# Mutating a nanobody against a DUF1971 protein

A lysine, engaged through both its backbone and its charged tip, was the most distinctive residue of this site on the DUF1971 domain-containing protein from Sphingomonadales.

Target: MTANRFALPEAVTSYRRIGPFTSANLPGGLLREHRLKEGNWGRVEVKSGSIGFVWDDDGADKGGVAVVRARQTIIVPPTVPHHLQSLGEEFELEIEFLSEG

Starting nanobody: QVQLQESGGGLVQAGGSLRLSCAASGGTSSIYRMGWFRQAPGKEREFVAASYWNGGSTYYADSVRGRFTISRDNAKNTVYLEMNSLKPEDTAVYYCAALILPLDGELDPEFYPFWGQGTQVTVSS

Computed backbone of the complex, before any changes:
């Protein structure tokens, strides 16, 4: 169970889903600080295993590792810096992107 | 998964022109942006040009602005790089790459999960 820091706005619409990703094909840049472009929300869905998620902005959650496990999701708002972190185990995840119309 | 294949490289005299092609296949609906990068011997891979897959803005490195043009043929799932007024410093292996994420890091090659094999461009004086 993950306590999501952010919730999807009611007015967003899914426009793309990518994956599945494992350690073998996850783009390496996702393991370094990055952020989504304005207008783009993400929903990371872990299908199996687990992965760490780290917020990099100056908020209260900076530097803490949230463990996202199978059947859990984490919501990523536009422009907020973050990165994924390997926990040393196998994982499979998908990413859904949503935008305001 | 997305597969990319470059073509059109070769030897050309300074001041000449070449057109590179990058054909995309395999899951192209996941592509957000296409990019061209290049790598000269002994140097790091550097950004050249990028275009959104579904239309929109194009971007160019300062060193090629005004000489290179990126374009796209939707029917063929192909992105082109038209290179004019070529200089010896443009000599490099040119790579096509596909970005699948809407990130602010789109000029950084580490965010591109899919790459072609590269095509050599050699500009002689």
């Amino acid at each position: 169970m993950t306590a999501n820091r952010f919730a999807l706005p009611e007015a967003v619409t899914s426009y793309r889903r990518i994956g599945p990703f494992t350690s073998a094909n996850l783009p390496g840049g996702l393991l370094r600080e990055h952020r989504l472009k304005e207008g783009n929300w993400g929903r990371v869905e872990v299908k199996s295993g687990s992965i760490g998620f780290v917020w990099d902005d100056d908020g209260a959650d900076k530097g803490g590792v949230a463990v996202v496990r199978a059947r859990q999701t984490i919501i990523v708002p536009p422009t907020v810096p973050h990165h994924l972190q390997s926990l040393g185990e196998e994982f499979e995840l998908e990413i859904e992107f949503l935008s305001e119309g | 998964q997305v597969q990319l294949q470059e073509s059109g490289g070769g030897l050309v005299q300074a001041g000449g022109s070449l057109r590179l092609s990058c054909a995309a296949s395999g899951g192209t609906s996941s592509i957000y942006r296409m990019g061209w990068f290049r790598q000269a011997p002994g140097k790091e891979r550097e950004f050249v040009a990028a275009s959104y897959w579904n239309g929109g803005s194009t971007y160019y490195a300062d060193s090629v602005r005004g000489r290179f043009t990126i374009s796209r043929d939707n029917a063929k799932n192909t992105v082109y790089l038209e290179m004019n007024s070529l200089k010896p410093e443009d000599t490099a292996v040119y790579y096509c790459a596909a970005l699948i994420l809407p990130l602010d890091g789109e000029l950084d090659p580490e965010f591109y999960p899919f790459w072609g094999q590269g095509t050599q461009v050699t500009v002689s004086s």

That lysine, K37, shared the site with the basic R16, R32 and R35 and the hydrophobic I18, F21, L30 and F97. The nanobody approached mainly through CDR3; its numbering here is sequential. Nothing was measured: the structures were predicted, and every judgment of binding was inferred from them.

## Trial 1: Y32R + E106L + F111W

In CDR1, Y32 lay against target R16; in CDR3, E106 paired with target K37, and F111 rested on G29 and H34. The variant was predicted to bind worse than its parent, the starting design. It had no reliable placement, perhaps because adding positive charge and removing an acid suited this basic surface poorly.

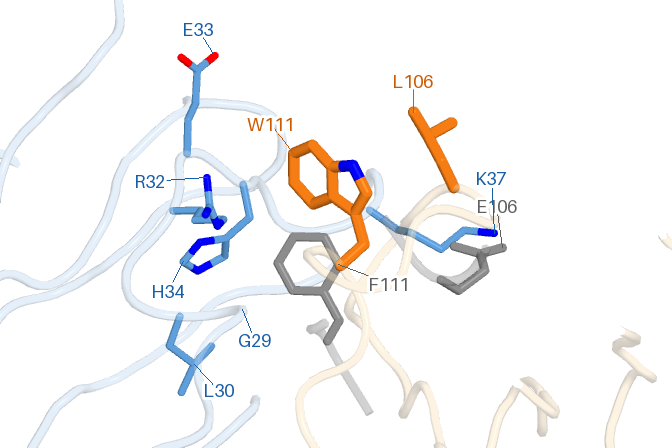
F111W and E106L, with old side chains gray and new ones orange, near target G29, H34 and K37 in blue. In every panel, a dashed line is a polar contact in that particular model; only those that persist from model to model count as bonds in the text.

## Trial 2: E106R + E110F

These CDR3 glutamates formed salt bridges, E106 with target K37 and E110 with target R32. Replacing them was expected to reduce affinity. No convincing complex emerged, plausibly because neither replacement could pair with a positive charge.

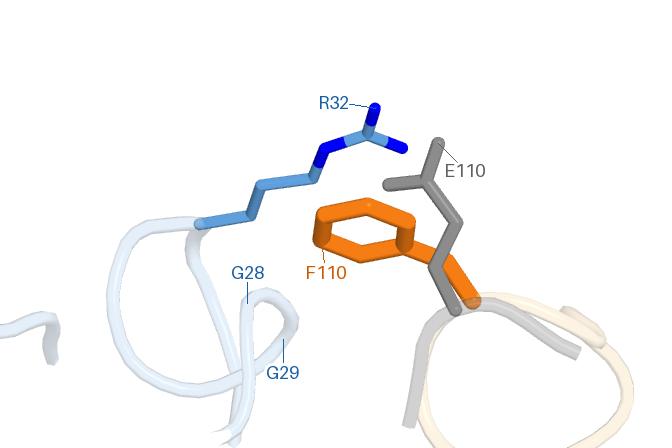
E110F beside target G28, G29 and R32.

## Trial 3: D108E + F111I

In CDR3, D108 bridged to target R32, while F111 covered G29 and H34. This pair came out behind in the prediction, with its docking uncertain. The longer acid may have misaligned the bridge, or branched isoleucine may have substituted badly for a flat ring.

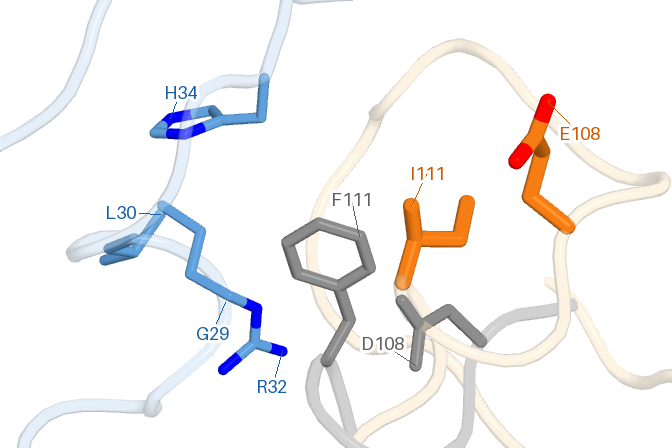
F111I and D108E near target G29, R32 and H34.

## Trial 4: Y32D + P102G

Binder Y32 contacted target R16. P102, in CDR3, sat against target N40 and F97 and shared a backbone hydrogen bond with K37. The result was a poorer predicted binder, lacking a trustworthy pose. An acid near R16 seemed chemically reasonable, so the loss of proline's packing and rigidity was the likelier cause.

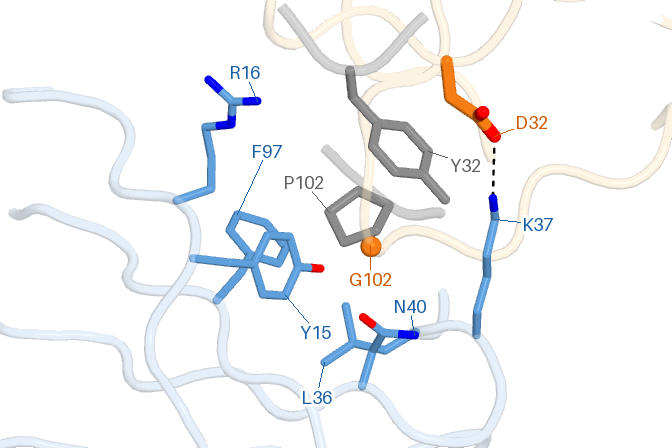
P102G and Y32D with target R16, K37, N40 and F97.

## Trial 5: S29M + S30V

In CDR1, S29 had no persistent partner, and S30 only grazed target R16 and I18. Predicted binding was about unchanged, and the parent was kept. M29 stayed unengaged, while V30 made a backbone hydrogen bond to R16. Binder D104 and E106 lost their salt bridges to K37, so gains and losses may have cancelled, or mattered little.

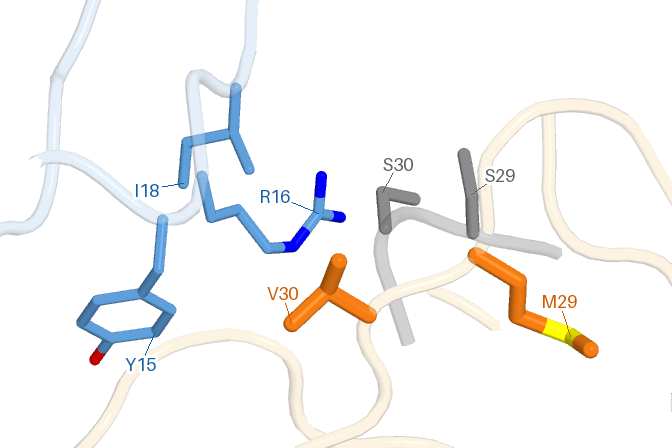
S30V and S29M near target Y15, R16 and I18.

## Trial 6: P102A + E106D

Binder P102 held the backbone of target K37, and E106 met its charge. The prediction put this variant behind the parent and left its position unresolved. Alanine, like glycine, lacks the ring that probably braced the loop, although the shorter acid could also have contributed.

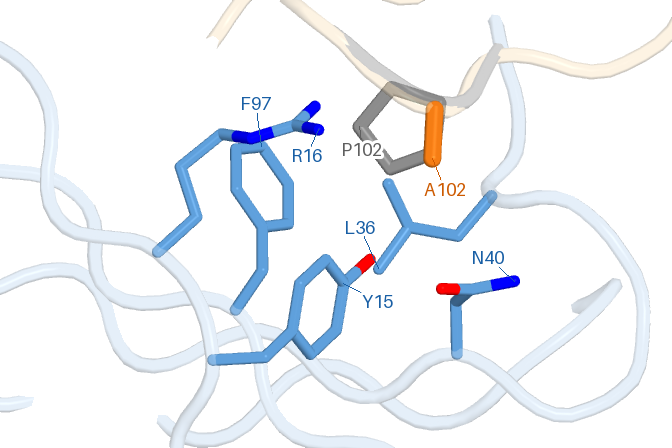
P102A beside target L36, N40 and F97.

## Trial 7: L101S + F111Y

In CDR3, L101 nestled among target I18, L30 and F97, while F111 lay on G29 and H34. These mutations were expected to reduce affinity. The nanobody could not be placed with confidence; serine presumably left the hydrophobic patch uncovered, and tyrosine's hydroxyl may have fitted poorly.

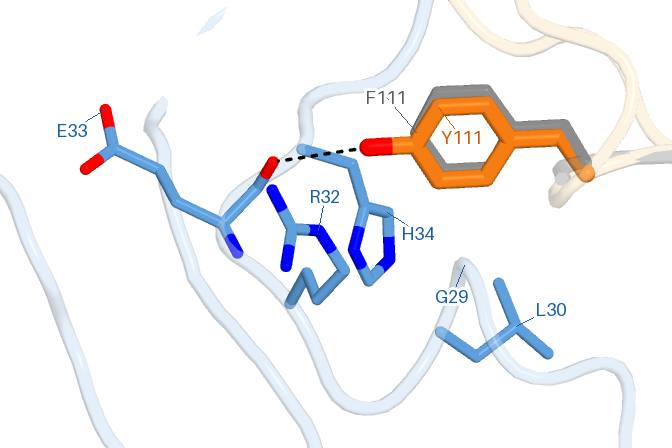
F111Y near target G29, L30 and H34.

## Trial 8: Y52F + E106H

Both binder residues faced target K37, Y52 brushing it from CDR2 and E106 forming a salt bridge. The variant was a poorer predicted binder, with no dependable binding mode. Losing the acid may have hurt, but that bridge had vanished without net cost in trial 5, so the contacts did not fully explain this.

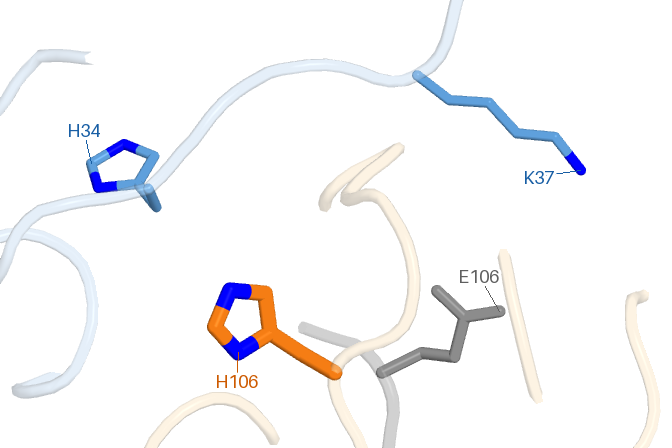
E106H with target H34 and K37.

## Trial 9: S30D + Y52M

Binder S30 skimmed target R16 and I18, and Y52 only just reached K37. This pair came out ahead in the prediction and became the parent. D30 touched R16 lightly, M52 had no lasting contact, and binder D104 and E106 again lost their K37 bridges. The contacts offered no clear explanation, though extra negative charge near R16 may have helped.

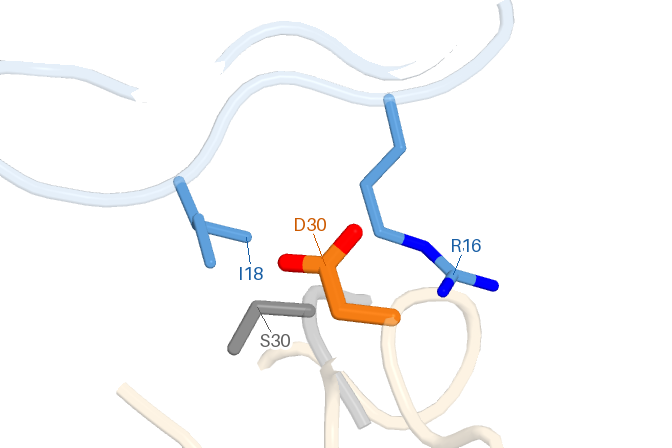
S30D beside target R16 and I18.

## Trial 10: P102N + D108N

In the new parent, P102 still met target K37, N40 and F97, and D108 paired with target R32. With asparagine at both positions, the nanobody was predicted to bind worse. Its placement was doubtful, as with every replacement of P102, though neutralizing D108 could equally have been responsible.

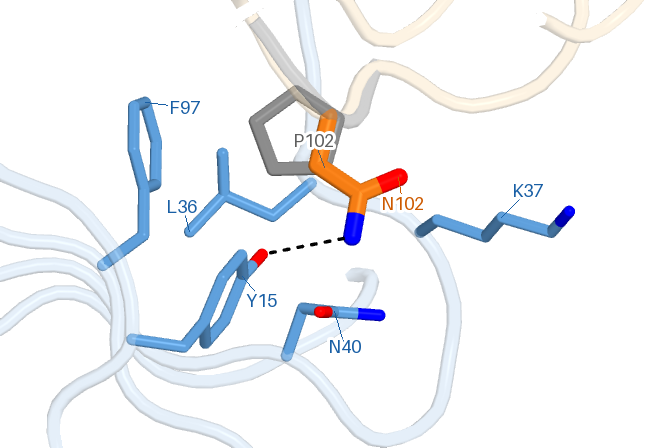
P102N among target K37, N40 and F97.

## Trial 11: D108N + F111H

Binder D108 bridged to target R32, and F111 now touched target L30 as well as G29 and H34. A poorer predicted binder resulted, without a credible pose. Both the missing charge and the smaller, more polar ring were plausible causes.

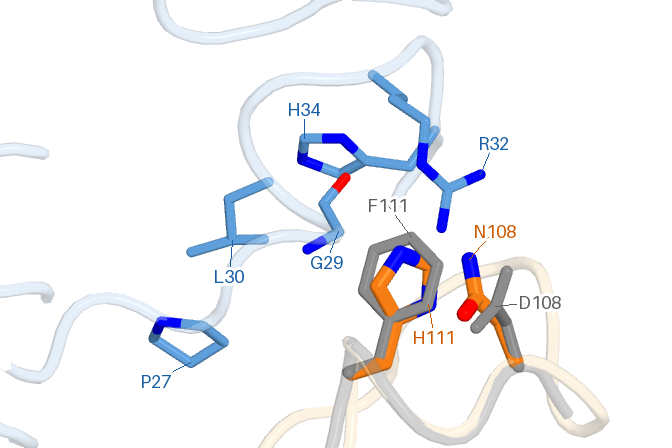
F111H and D108N, overlaid on the parent's pose, near target G29, L30, R32 and H34.

## Trial 12: Y32E + I100L

Binder Y32 now made only glancing contact with target R16 and K37. In CDR3, I100 lay against target I18 and hydrogen-bonded through its backbone to R16. The variant was predicted to bind far better and became the parent.

E32 formed salt bridges with both R16 and K37, while L100 kept isoleucine's contacts. Binder D30 also settled against R16, and D104 against K37. An acid between these basic residues was the likeliest explanation, although its effect was not separated from that of I100L.

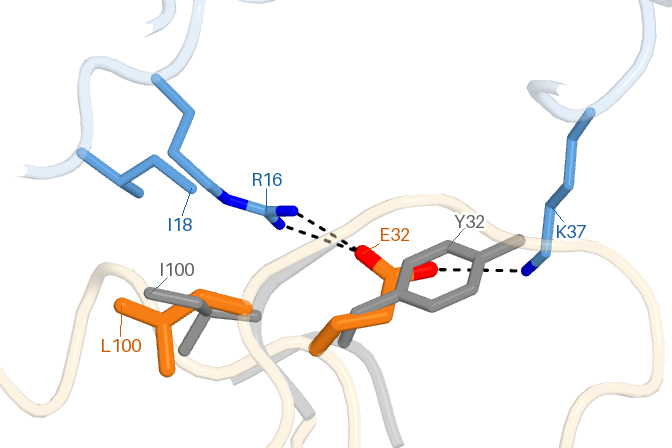
I100L and Y32E with target R16, I18 and K37.

## Trial 13: D30L + I31A + F111D

In CDR1, D30 leaned on target R16 and hydrogen-bonded to it, while I31 brushed it. Binder F111 covered target G29, L30 and H34. The combination was expected to reduce affinity greatly. No reliable complex formed in the model; putting a charge in place of the packed ring probably hurt, though the CDR1 mutations may have too.

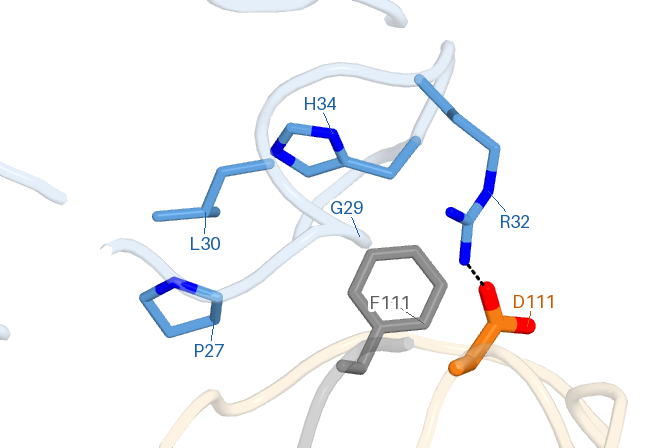
F111D near target G29, L30 and H34.

## Trial 14: D30S + P113M

Binder D30 lay on target R16, and P113, late in CDR3, touched target P27. The outcome was a better predicted binder, which was carried forward. The restored serine kept the R16 contacts, so those did not require an acid. M113 reached target I18 and F21 as well as P27, and this wider hydrophobic coverage may have outweighed binder L101 leaving I18 and F111 leaving target L30.

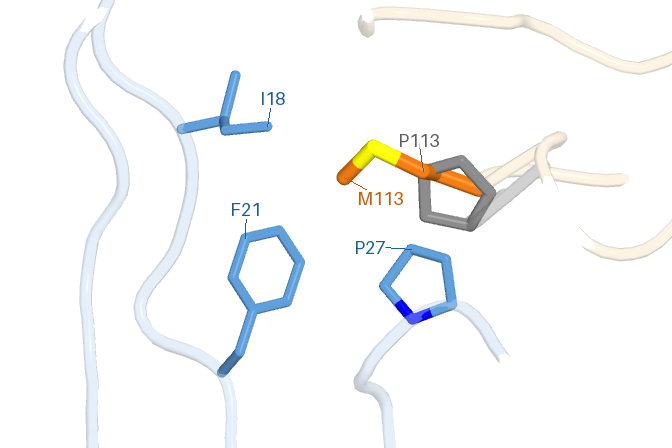
P113M beside target I18, F21 and P27.

## Trial 15: L103A + D104E + F111V

In CDR3, L103 rested on target H34, D104 on K37, and F111 on G29 and H34. This variant fell behind in the prediction.

A103 only skimmed the target and V111 lost steady contact, although E104 lay along R35 and K37 and bonded to R35's backbone. Binder E106 regained its K37 bridge, D108 lost its bridge to target R32, and E110 shifted from target G28 and G29 onto R32. Shrinking the hydrophobic side chains around H34 probably cost more than the new contacts returned.

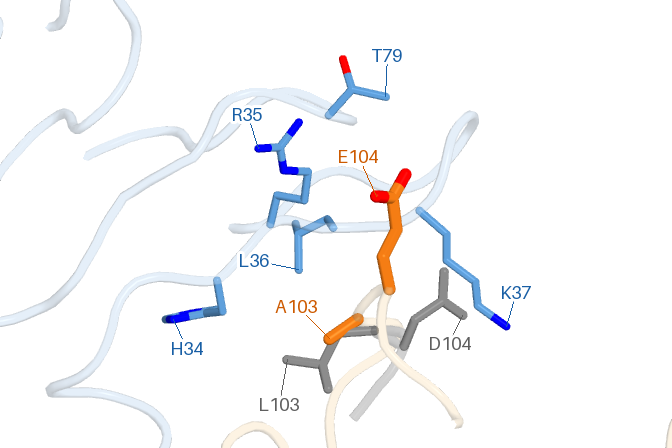
D104E and L103A with target H34, R35, L36 and K37.

## Trial 16: L100W + L101E + L103F

These CDR3 leucines all packed against the target: L100 on I18, L101 on L30 and F97, and L103 on H34. The variant was predicted to bind far worse, and its pose was uncertain. Glutamate likely suited the hydrophobic patch badly, and the larger rings may have crowded the loop.

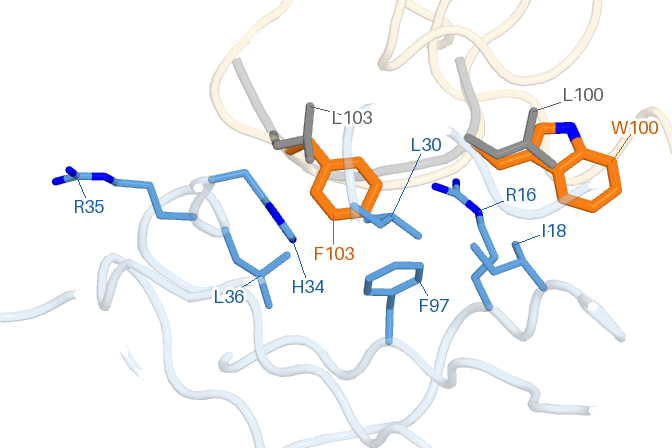
L103F and L100W near target R16, I18 and H34.

## Trial 17: L103I + D104Y + E106W

Binder L103 touched target H34 and D104 touched K37, while E106 had no stable partner. These mutations were expected to enhance affinity and were kept.

I103 moved onto target L36. Y104 spread across R35, L36 and K37 and hydrogen-bonded to the backbone of E38, whereas W106 remained unengaged. Binder E110 gained packing on target R32, and F111 recovered target L30. Tyrosine's broad ring and hydroxyl offered the most plausible reason, though no variant isolated it.

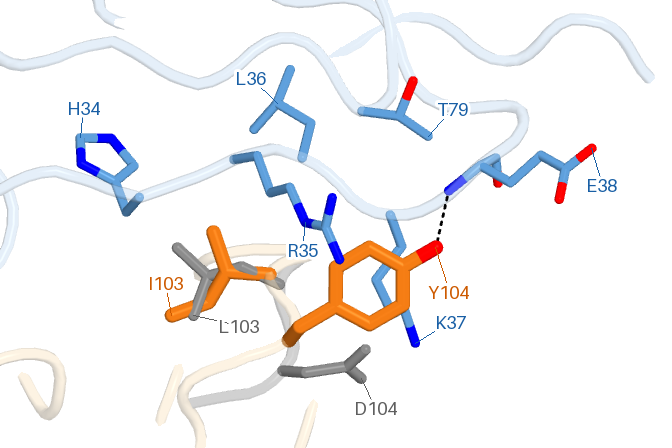
D104Y and L103I with target R35, L36, K37 and E38.

## What this target wanted

The best design came from trial 17. It carried Y32E + Y52M + I100L + L103I + D104Y + E106W + P113M and was predicted to bind far better than the start, with a confidently modelled interface.

Final nanobody: QVQLQESGGGLVQAGGSLRLSCAASGGTSSIERMGWFRQAPGKEREFVAASMWNGGSTYYADSVRGRFTISRDNAKNTVYLEMNSLKPEDTAVYYCAALLLPIYGWLDPEFYMFWGQGTQVTVSS

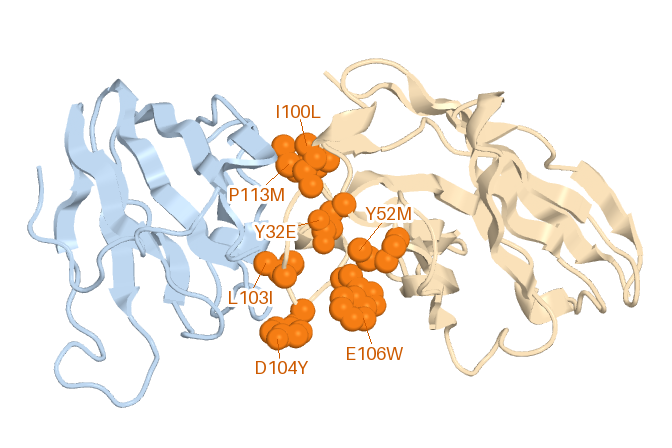
The final complex, with the target pale blue, the binder pale orange and side chains that differ from the start as orange spheres.

Because mutations always came in groups, preferences at single positions remained inferences. The predictions favored acids placed directly against the target's basic residues: binder E32 between R16 and K37, and D108 and E110 at target R32. Backbone hydrogen bonds accompanied them, from binder S30 and L100 to R16, P102 to K37, and E110 to G28 and G29.

In CDR3, they favored aliphatic side chains at 100, 101 and 103, proline at 102, tyrosine at 104, phenylalanine at 111, and methionine at 113, which ended against target F21 and P27. Binder M52 and W106 made no steady contact and may simply have been passengers.

The changes to avoid, on these predictions, were polar residues at binder position 101, loss of the acids facing target R32, and added positive charge near this basic site. Every variant that replaced P102 or F111 also came out behind in the prediction.